# A nanobody against a fungal carrier domain

The target is the carrier domain of D-lysergyl-peptide-synthetase subunit 2 from *Epichloe festucae* var. *lolii*.

Target sequence: APQTTTEKLLQQYFARVLNIPVEQVGADDHFFQRGGDSLTAMKLVAMARKDKHKLTVQDIFDSPRLSALACVVRSGK

Starting binder, a 125-residue nanobody: QVQLVESGGGLVQAGGSLRLACIASGRTSSTSDMAWFRQAPGKEREFVAAIFWVLDFTYYGESVKGRFTISRDNAKNTVYLQMNRLKPEDTAVYFCAAGKLIFRGRGWQVEEGFWGQGTQVTVSS

Modelled complex:
């Protein structure tokens, strides 16, 4: 289960863009294995940017597991 | 009906370069992803590179990242694979595919896709 603040944030993003109940999103979930694609990856990046987090589509492709992606997310300016 | 025809393969010495082309004919969706896969004798087909319909985002398999470049020329309905610093390990039949790229199991696959017949790339030591 997601434990850090960033993991819980990504849990909400995954749930929203993948249309899965938030409680069914685990820390080991692979974004693309759970049905993600390039379009939903872009939507996730847009949500993160609105919340002032730095995240790129490349980051999702390089680190598609929620826990690994959480390590990549930074507070942006 | 879509037909994909690969060209540009051949024999090249290690360290050399080749440029593959994949020409699409027929009706392609503007939302089709395009990709290159390769298959060496006795091995499973391996993802090489993709160009996604969303923003023409490109993505590369780890073994070719930094050496290969995928690009698209929509006016010619052609996708290219520029292969630099070739290694003997790059020897394979290279296939072009068009469709929706999905991730299943251990890698990228093309769902409901069209495939070319392949072009042989041989890199000698």
């Amino acid at each position: 289960a997601p434990q850090t603040t960033t993991e819980k944030l990504l849990q909400q993003y995954f749930a929203r863009v993948l249309n899965i109940p938030v409680e069914q999103v685990g820390a080991d979930d692979h974004f693309f294995q759970r049905g993600g694609d390039s379009l939903t990856a872009m939507k996730l990046v847009a949500m993160a940017r609105k919340d002032k987090h730095k995240l790129t589509v490349q980051d999702i492709f390089d680190s598609p597991r929620l826990s690994a992606l959480a390590c990549v997310v930074r507070s942006g300016k | 009906q879509v037909q994909l025809v690969e060209s540009g393969g051949g024999l090249v010495q290690a360290g050399g370069s080749l440029r593959l082309a994949c020409i699409a004919s027929g009706r392609t969706s503007s939302t089709s992803d395009m990709a290159w896969f390769r298959q060496a004798p006795g091995k499973e087909r391996e993802f090489v590179a993709a160009i996604f319909w969303v923003l023409d985002f490109t993505y590369y398999g780890e073994s070719v990242k930094g050496r290969f470049t995928i690009s698209r020329d929509n006016a010619k309905n052609t996708v290219y694979l520029q292969m630099n610093r070739l290694k003997p390990e790059d020897t394979a039949v290279y296939f072009c595919a068009a469709g929706k790229l999905i991730f299943r199991g251990r890698g990228w696959q093309v769902e409901e896709g069209f495939w070319g017949q392949g072009t042989q790339v041989t890199v000698s030591s």

The target's site is mostly helical. It combines hydrophobic Phe32, Leu39, Met42, Val57 and Phe61 with polar Gln33, Ser38, Gln58 and Asp62, while a loop supplies Gly35, Gly36 and Asp37. Numbering is sequential along each chain and follows no antibody scheme.

All structures and outcomes here are computed predictions, not measurements.

## Lys100His, Phe103Trp, Glu111Arg

For Lys100His, Phe103Trp and Glu111Arg, the model expects binding to fall. These CDR3 mutations remove Lys100's salt bridge to target Asp37 and enlarge the ring lying against target His30 and Phe32. The candidate has no reliable pose, and the starting design remains the running best.

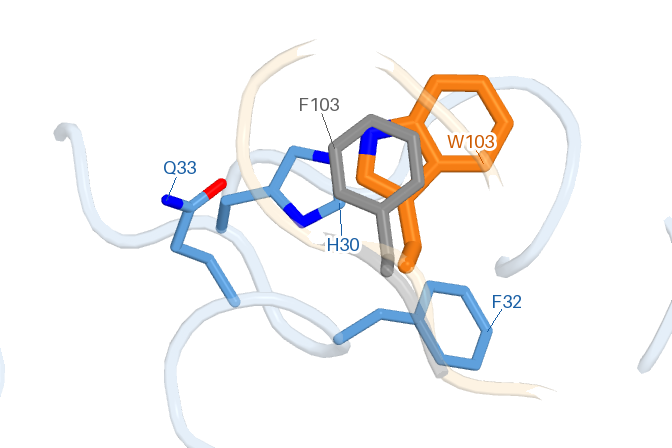
Phe103Trp overlaid on the earlier pose, with the old side chain gray, the new one orange, and target His30, Phe32 and Gln33 blue. Only one of the repeated predictions is pictured each time, with dashes for its possible hydrogen bonds; the text follows the consensus of the predictions, so the two can differ.

## Val54Glu, Phe103Leu, Arg104Gln

With Val54Glu, Phe103Leu and Arg104Gln, the complex is predicted to form less readily. CDR2 Val54 rests against target Ser38, Leu39 and Met42, where a carboxylate may be costly to bury. CDR3 also loses an aromatic partner for target Phe32, but the new contacts are uncertain.

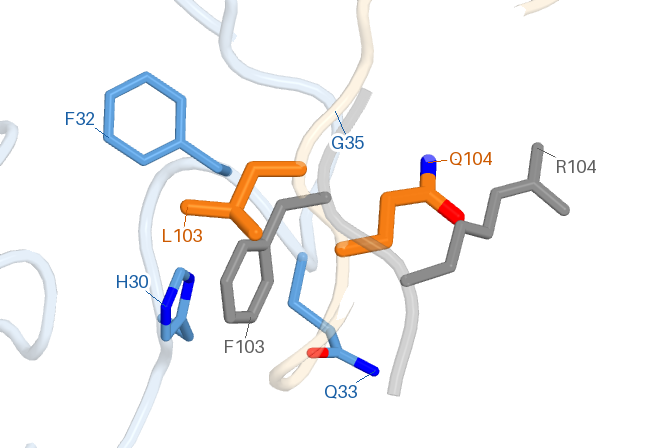
Phe103Leu and Arg104Gln, overlaid on the earlier pose, near target His30, Phe32 and Gln33.

## Leu55Tyr, Tyr59Trp, Phe103Met

Leu55Tyr, Tyr59Trp and Phe103Met make predicted binding weaker. In CDR2, Leu55 meets target Met42 and Tyr59 meets target Phe61. Larger replacements might crowd these contacts, while methionine removes the ring beside target Phe32. No dependable pose emerges to test either idea.

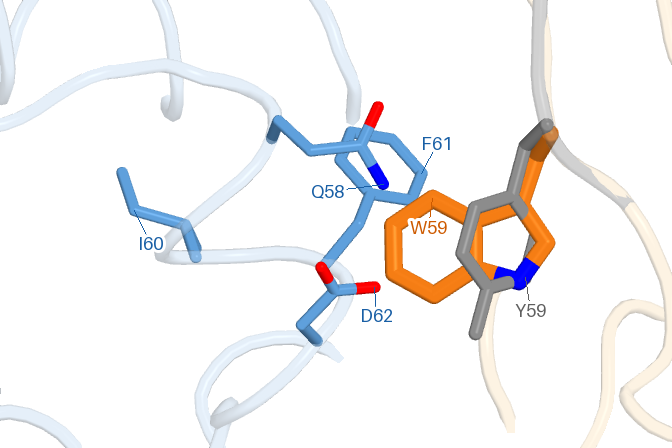
Tyr59Trp, overlaid on the earlier pose, near target Gln58, Phe61 and Asp62.

## Phe52Gly, Tyr59Asp, Gly105Ala

The computed effect of Phe52Gly, Tyr59Asp and Gly105Ala on binding is unfavorable. Both CDR2 rings lean on target Phe61, and glycine and aspartate probably leave it poorly covered. CDR3 Gly105 only grazes target Gln33. The candidate cannot be placed with confidence.

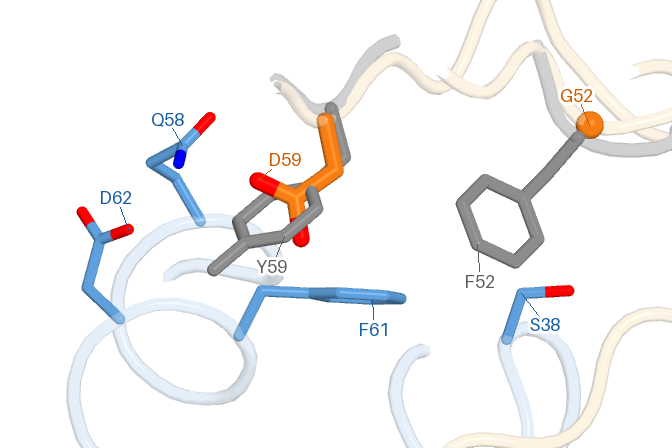
Phe52Gly and Tyr59Asp, overlaid on the earlier pose, near target Ser38 and Phe61.

## Asp33Val, Lys100His, Glu111Arg

Relative to the running best, Asp33Val, Lys100His and Glu111Arg raise predicted affinity, and all three are carried forward. The salt bridge to target Asp37 passes from Lys100 to Arg111, His100 settles against target Leu39, and CDR1 Val33 brushes target Ser38. The pose shifts: binder Val54 loses its contacts, Phe52 gains target Met42 and Val57, and binder Leu55 also reaches target Val57.

The first candidate shares both CDR3 mutations, so their value apparently depends on context. Removing Asp33's charge near an acidic target loop may help, as may keeping Phe103.

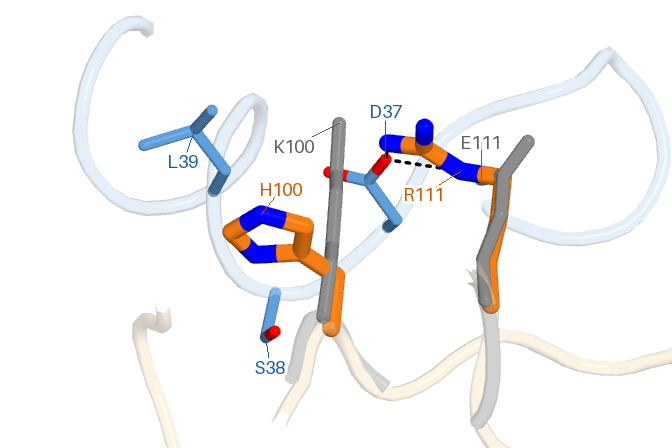
Lys100His and Glu111Arg near target Asp37, Ser38 and Leu39, with the old binder overlaid on the new pose.

## Ser32Tyr, Phe57Thr, Leu101Phe

Ser32Tyr, Phe57Thr and Leu101Phe are expected to impair binding severely. CDR1 Ser32 and the backbone of CDR3 Leu101 hydrogen-bond to target Ser38, and added bulk could displace them. Threonine also offers much less surface than CDR2 Phe57, which spans target Val57, Gln58 and Phe61. The resulting pose is unresolved.

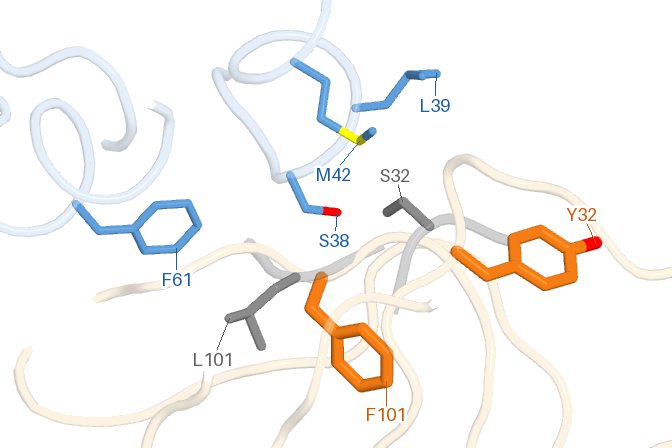
Leu101Phe and Ser32Tyr near target Ser38, Leu39, Met42 and Phe61.

## His100Phe, Leu101Phe, Ile102Gln

For His100Phe, Leu101Phe and Ile102Gln, the model expects binding to fall sharply. The original CDR3 residues touch target Leu39, Phe61 and Asp37, respectively. Replacing them together may distort the backbone that holds target Ser38, though no trustworthy pose shows this.

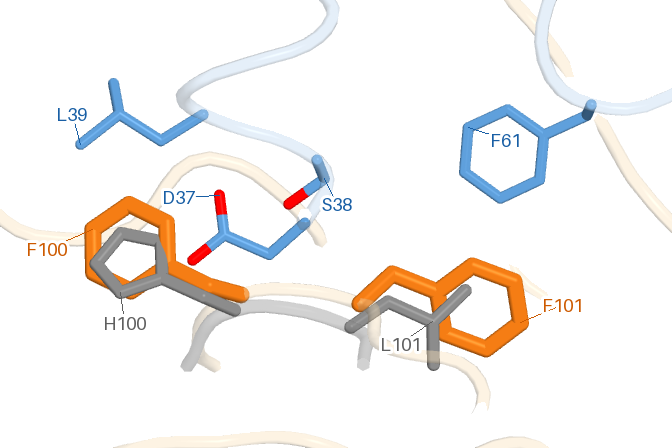
Leu101Phe and His100Phe near target Asp37, Ser38, Leu39 and Phe61.

## Leu55Lys, Tyr59Lys, Ile102Val

With Leu55Lys, Tyr59Lys and Ile102Val, the complex is predicted to form less readily. Binder Val102 still meets target Asp37, but the lysines lose their predecessors' contacts with target Met42 and Phe61. Flexible, charged side chains seem ill suited to this hydrophobic surface.

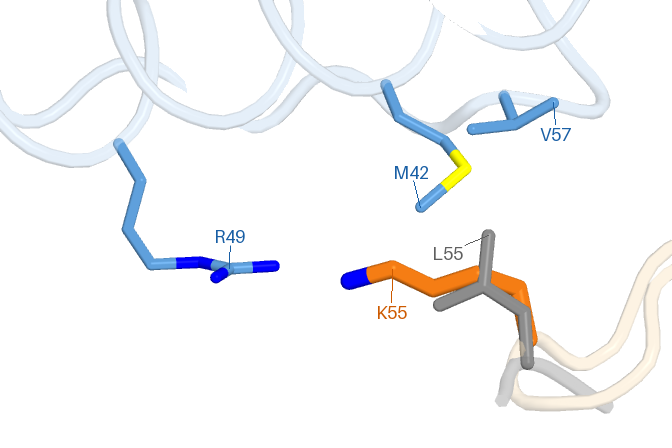
Leu55Lys near target Met42, Arg49 and Val57.

## Ser32Ile, Tyr59Trp

Ser32Ile and Tyr59Trp make predicted binding much weaker. Isoleucine lacks serine's hydroxyl for bonding to target Ser38, and tryptophan may fit poorly beside target Phe61. The pose is uncertain, and either mutation could be responsible.

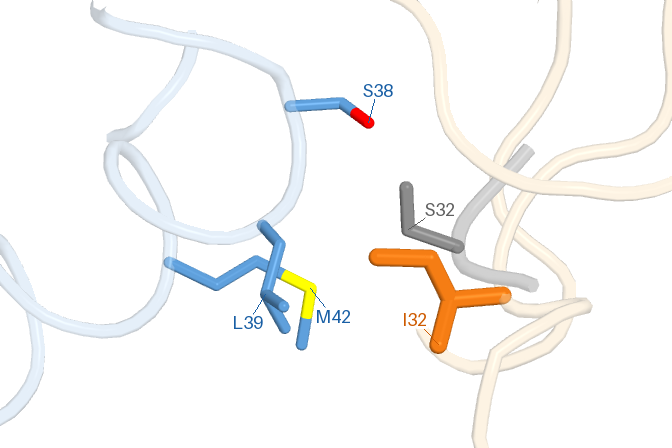
Ser32Ile near target Ser38, Leu39 and Met42.

## Phe52Leu, Phe57Gly

The computed effect of Phe52Leu and Phe57Gly is strongly unfavorable. Together, the two CDR2 rings cover target Ser38, Met42, Val57, Gln58 and Phe61. Leucine keeps some hydrophobic bulk, but glycine probably leaves a gap and loosens the loop. The model finds no convincing placement.

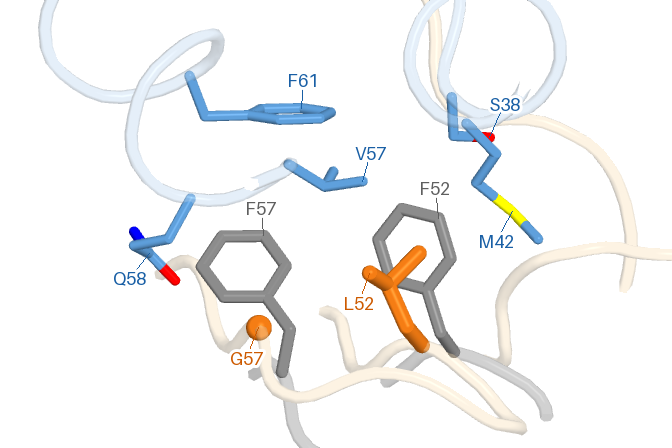
Phe52Leu and Phe57Gly near target Met42, Val57, Gln58 and Phe61.

## Leu55Asp, Gly99Leu

Against the running best, Leu55Asp and Gly99Leu greatly lower predicted affinity. Aspartate puts a charge where leucine meets target Met42 and Val57. Binder Gly99 has no lasting target contact, but a side chain there might reshape CDR3. Without a reliable pose, both explanations are tentative.

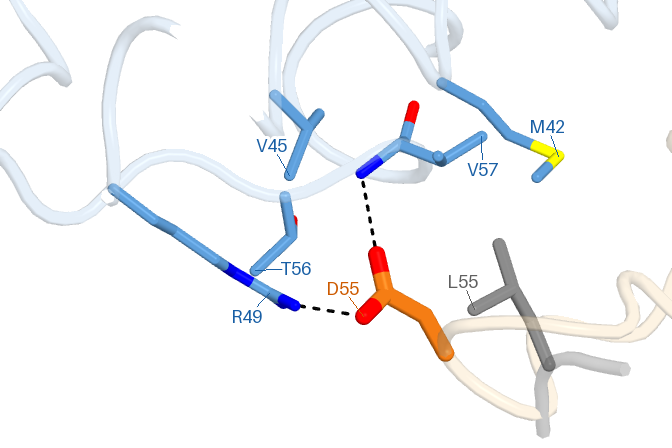
Leu55Asp near target Met42, Val45, Arg49 and Val57.

## Thr31Ile, Ser32Asp, Phe103Trp

Thr31Ile, Ser32Asp and Phe103Trp are expected to impair binding. Binder position 31 stays unengaged, while Asp32 keeps the hydrogen bond to target Ser38, adds one to the target's Leu39 backbone and touches target Met42. Trp103 retains target Phe32 but loses Gln33. These contacts do not readily explain the decline, although burying aspartate may carry a cost.

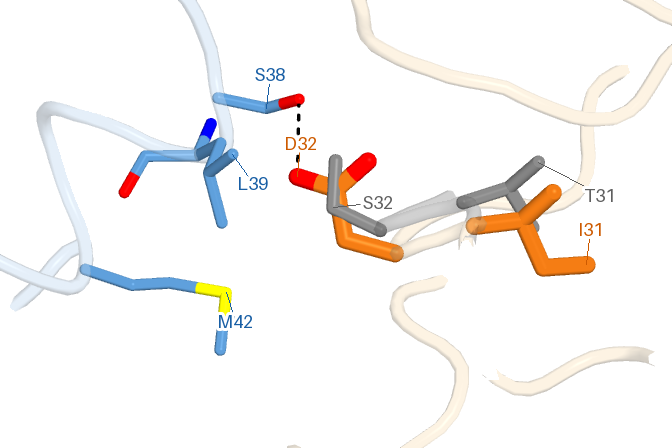
Ser32Asp and Thr31Ile near target Ser38, Leu39 and Met42.

## Phe52Met, Ile102Gly

For Phe52Met and Ile102Gly, the model expects binding to rise substantially, and both join the running best. Of the old ring's target partners, Met52 keeps Met42 and releases Ser38, Val57 and Phe61. Gly102 merely skims target Gly36 and Asp37, where isoleucine pressed on Asp37, and binder Leu55 loses target Val57.

The thinner contacts do not account for the gain. A flexible methionine or a less crowded CDR3 might relieve strain, but neither mutation is tested alone.

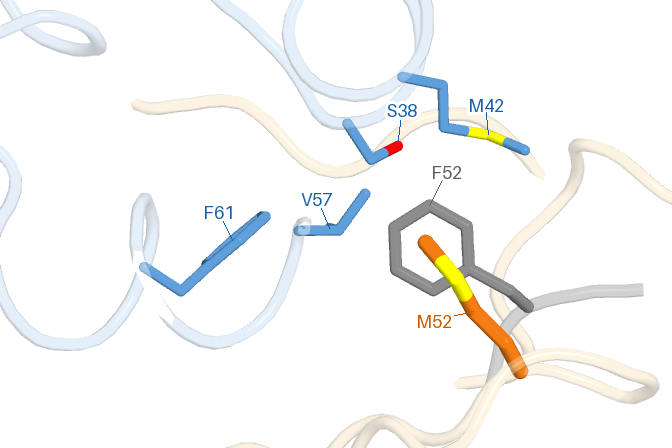
Phe52Met near target Ser38, Met42, Val57 and Phe61.

## Asp56Ile, Arg106Gly

With Asp56Ile and Arg106Gly, the complex is predicted to form more readily, and both are kept. CDR2 Asp56 only brushes target Gln58, and neither Ile56 nor CDR3 Gly106 steadily touches the target, so the benefit is probably indirect. Binder Ser32 regains a hydrogen bond to target Ser38 and, with Met52, packs against it. Binder Thr31 gives up recently acquired contacts with target Leu39 and Met42.

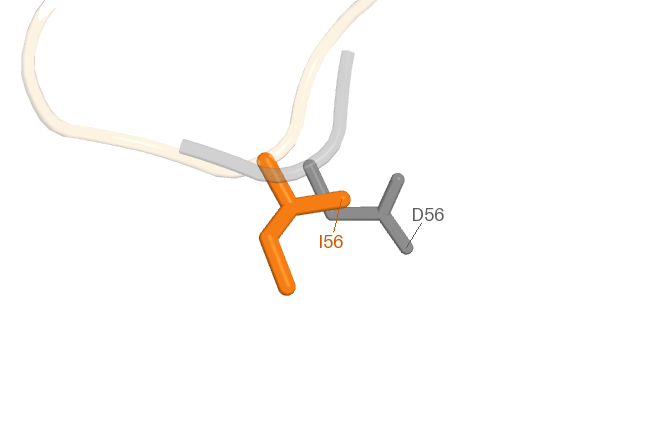
Asp56Ile, with no target residue close enough to be drawn.

## Thr31Val, Phe103Trp, Gln109Ile

Thr31Val, Phe103Trp and Gln109Ile make predicted binding stronger, and this candidate becomes the running best. Trp103 covers target Phe32 and Gln33 as phenylalanine did, binder positions 31 and 109 remain without steady contacts, and Met52 loses target Ser38. The larger ring may pack better here, but it also appears in two rejected candidates, so the cause is unclear.

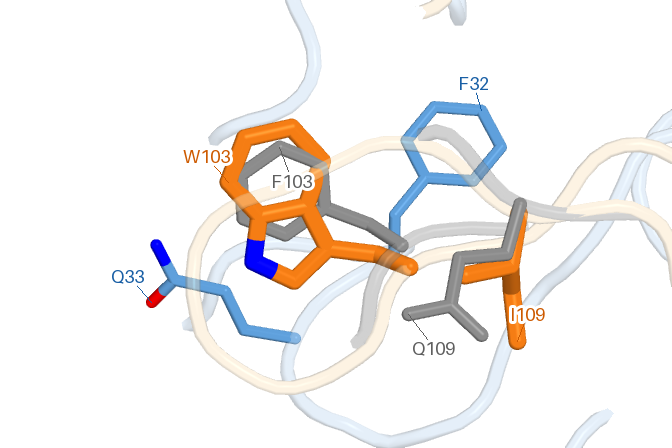
Phe103Trp and Gln109Ile, with target Phe32 and Gln33.

## Val33Ala, Ile56Asn, Phe57Leu

Compared with the running best, Val33Ala, Ile56Asn and Phe57Leu lower predicted affinity steeply. Binder Ala33 still grazes target Ser38, and Asn56 loses a marginal contact with target Gln58. Binder Leu57 keeps target Val57 and Gln58 but misses Phe61. Binder Met52 and Leu55 both leave target Met42, the former for target Ser38 and Phe61, the latter for target Val57. Losing the ring plausibly drives this rearrangement.

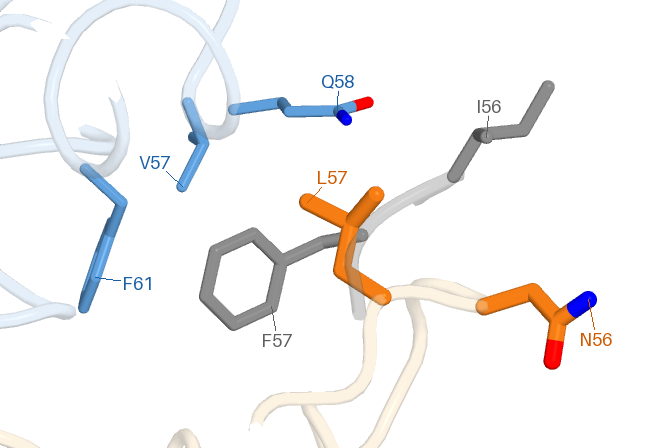
Phe57Leu and Ile56Asn near target Val57, Gln58 and Phe61.

## What the target wants from a binder

The best design overall carries Thr31Val, Asp33Val, Phe52Met, Asp56Ile, Lys100His, Ile102Gly, Phe103Trp, Arg106Gly, Gln109Ile and Glu111Arg. It has a confidently modelled interface and is predicted to bind far better than the starting design.

Final sequence: QVQLVESGGGLVQAGGSLRLACIASGRTSSVSVMAWFRQAPGKEREFVAAIMWVLIFTYYGESVKGRFTISRDNAKNTVYLQMNRLKPEDTAVYFCAAGHLGWRGGGWIVREGFWGQGTQVTVSS

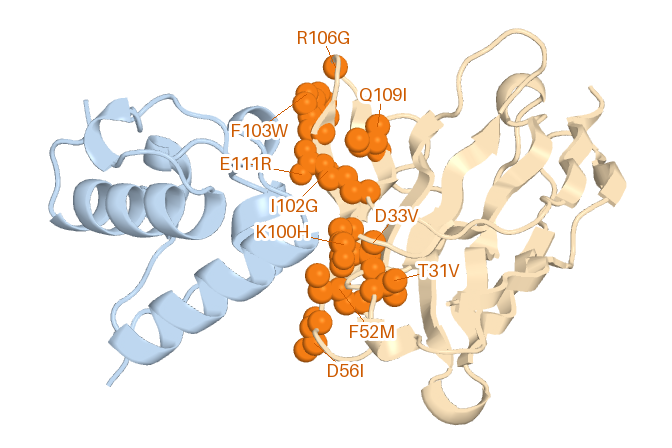
The final complex, with the target pale blue, the binder pale orange and the mutated side chains as orange spheres.

The predictions favor hydrophobic cover for the target's helices. Binder Phe57, Tyr59, Leu101 and Trp108 surround target Phe61, the rings of Trp103 and Trp108 meet target Phe32, and nonpolar Met52 and Leu55 cover target Met42.

They also favor a close polar fit near the target's loop. Binder Ser32 and the Leu101 backbone hydrogen-bond to target Ser38, Arg111 pairs with target Asp37, and His100 lies against target Asp37 and Leu39. Glycine is accommodated at binder position 102.

Candidates fare worse in the model when they put charge at binder positions 55 or 59, remove the ring at 57, enlarge 59 or 101, or replace Ser32. Because every mutation is tested alongside others, these preferences remain inferences from combinations.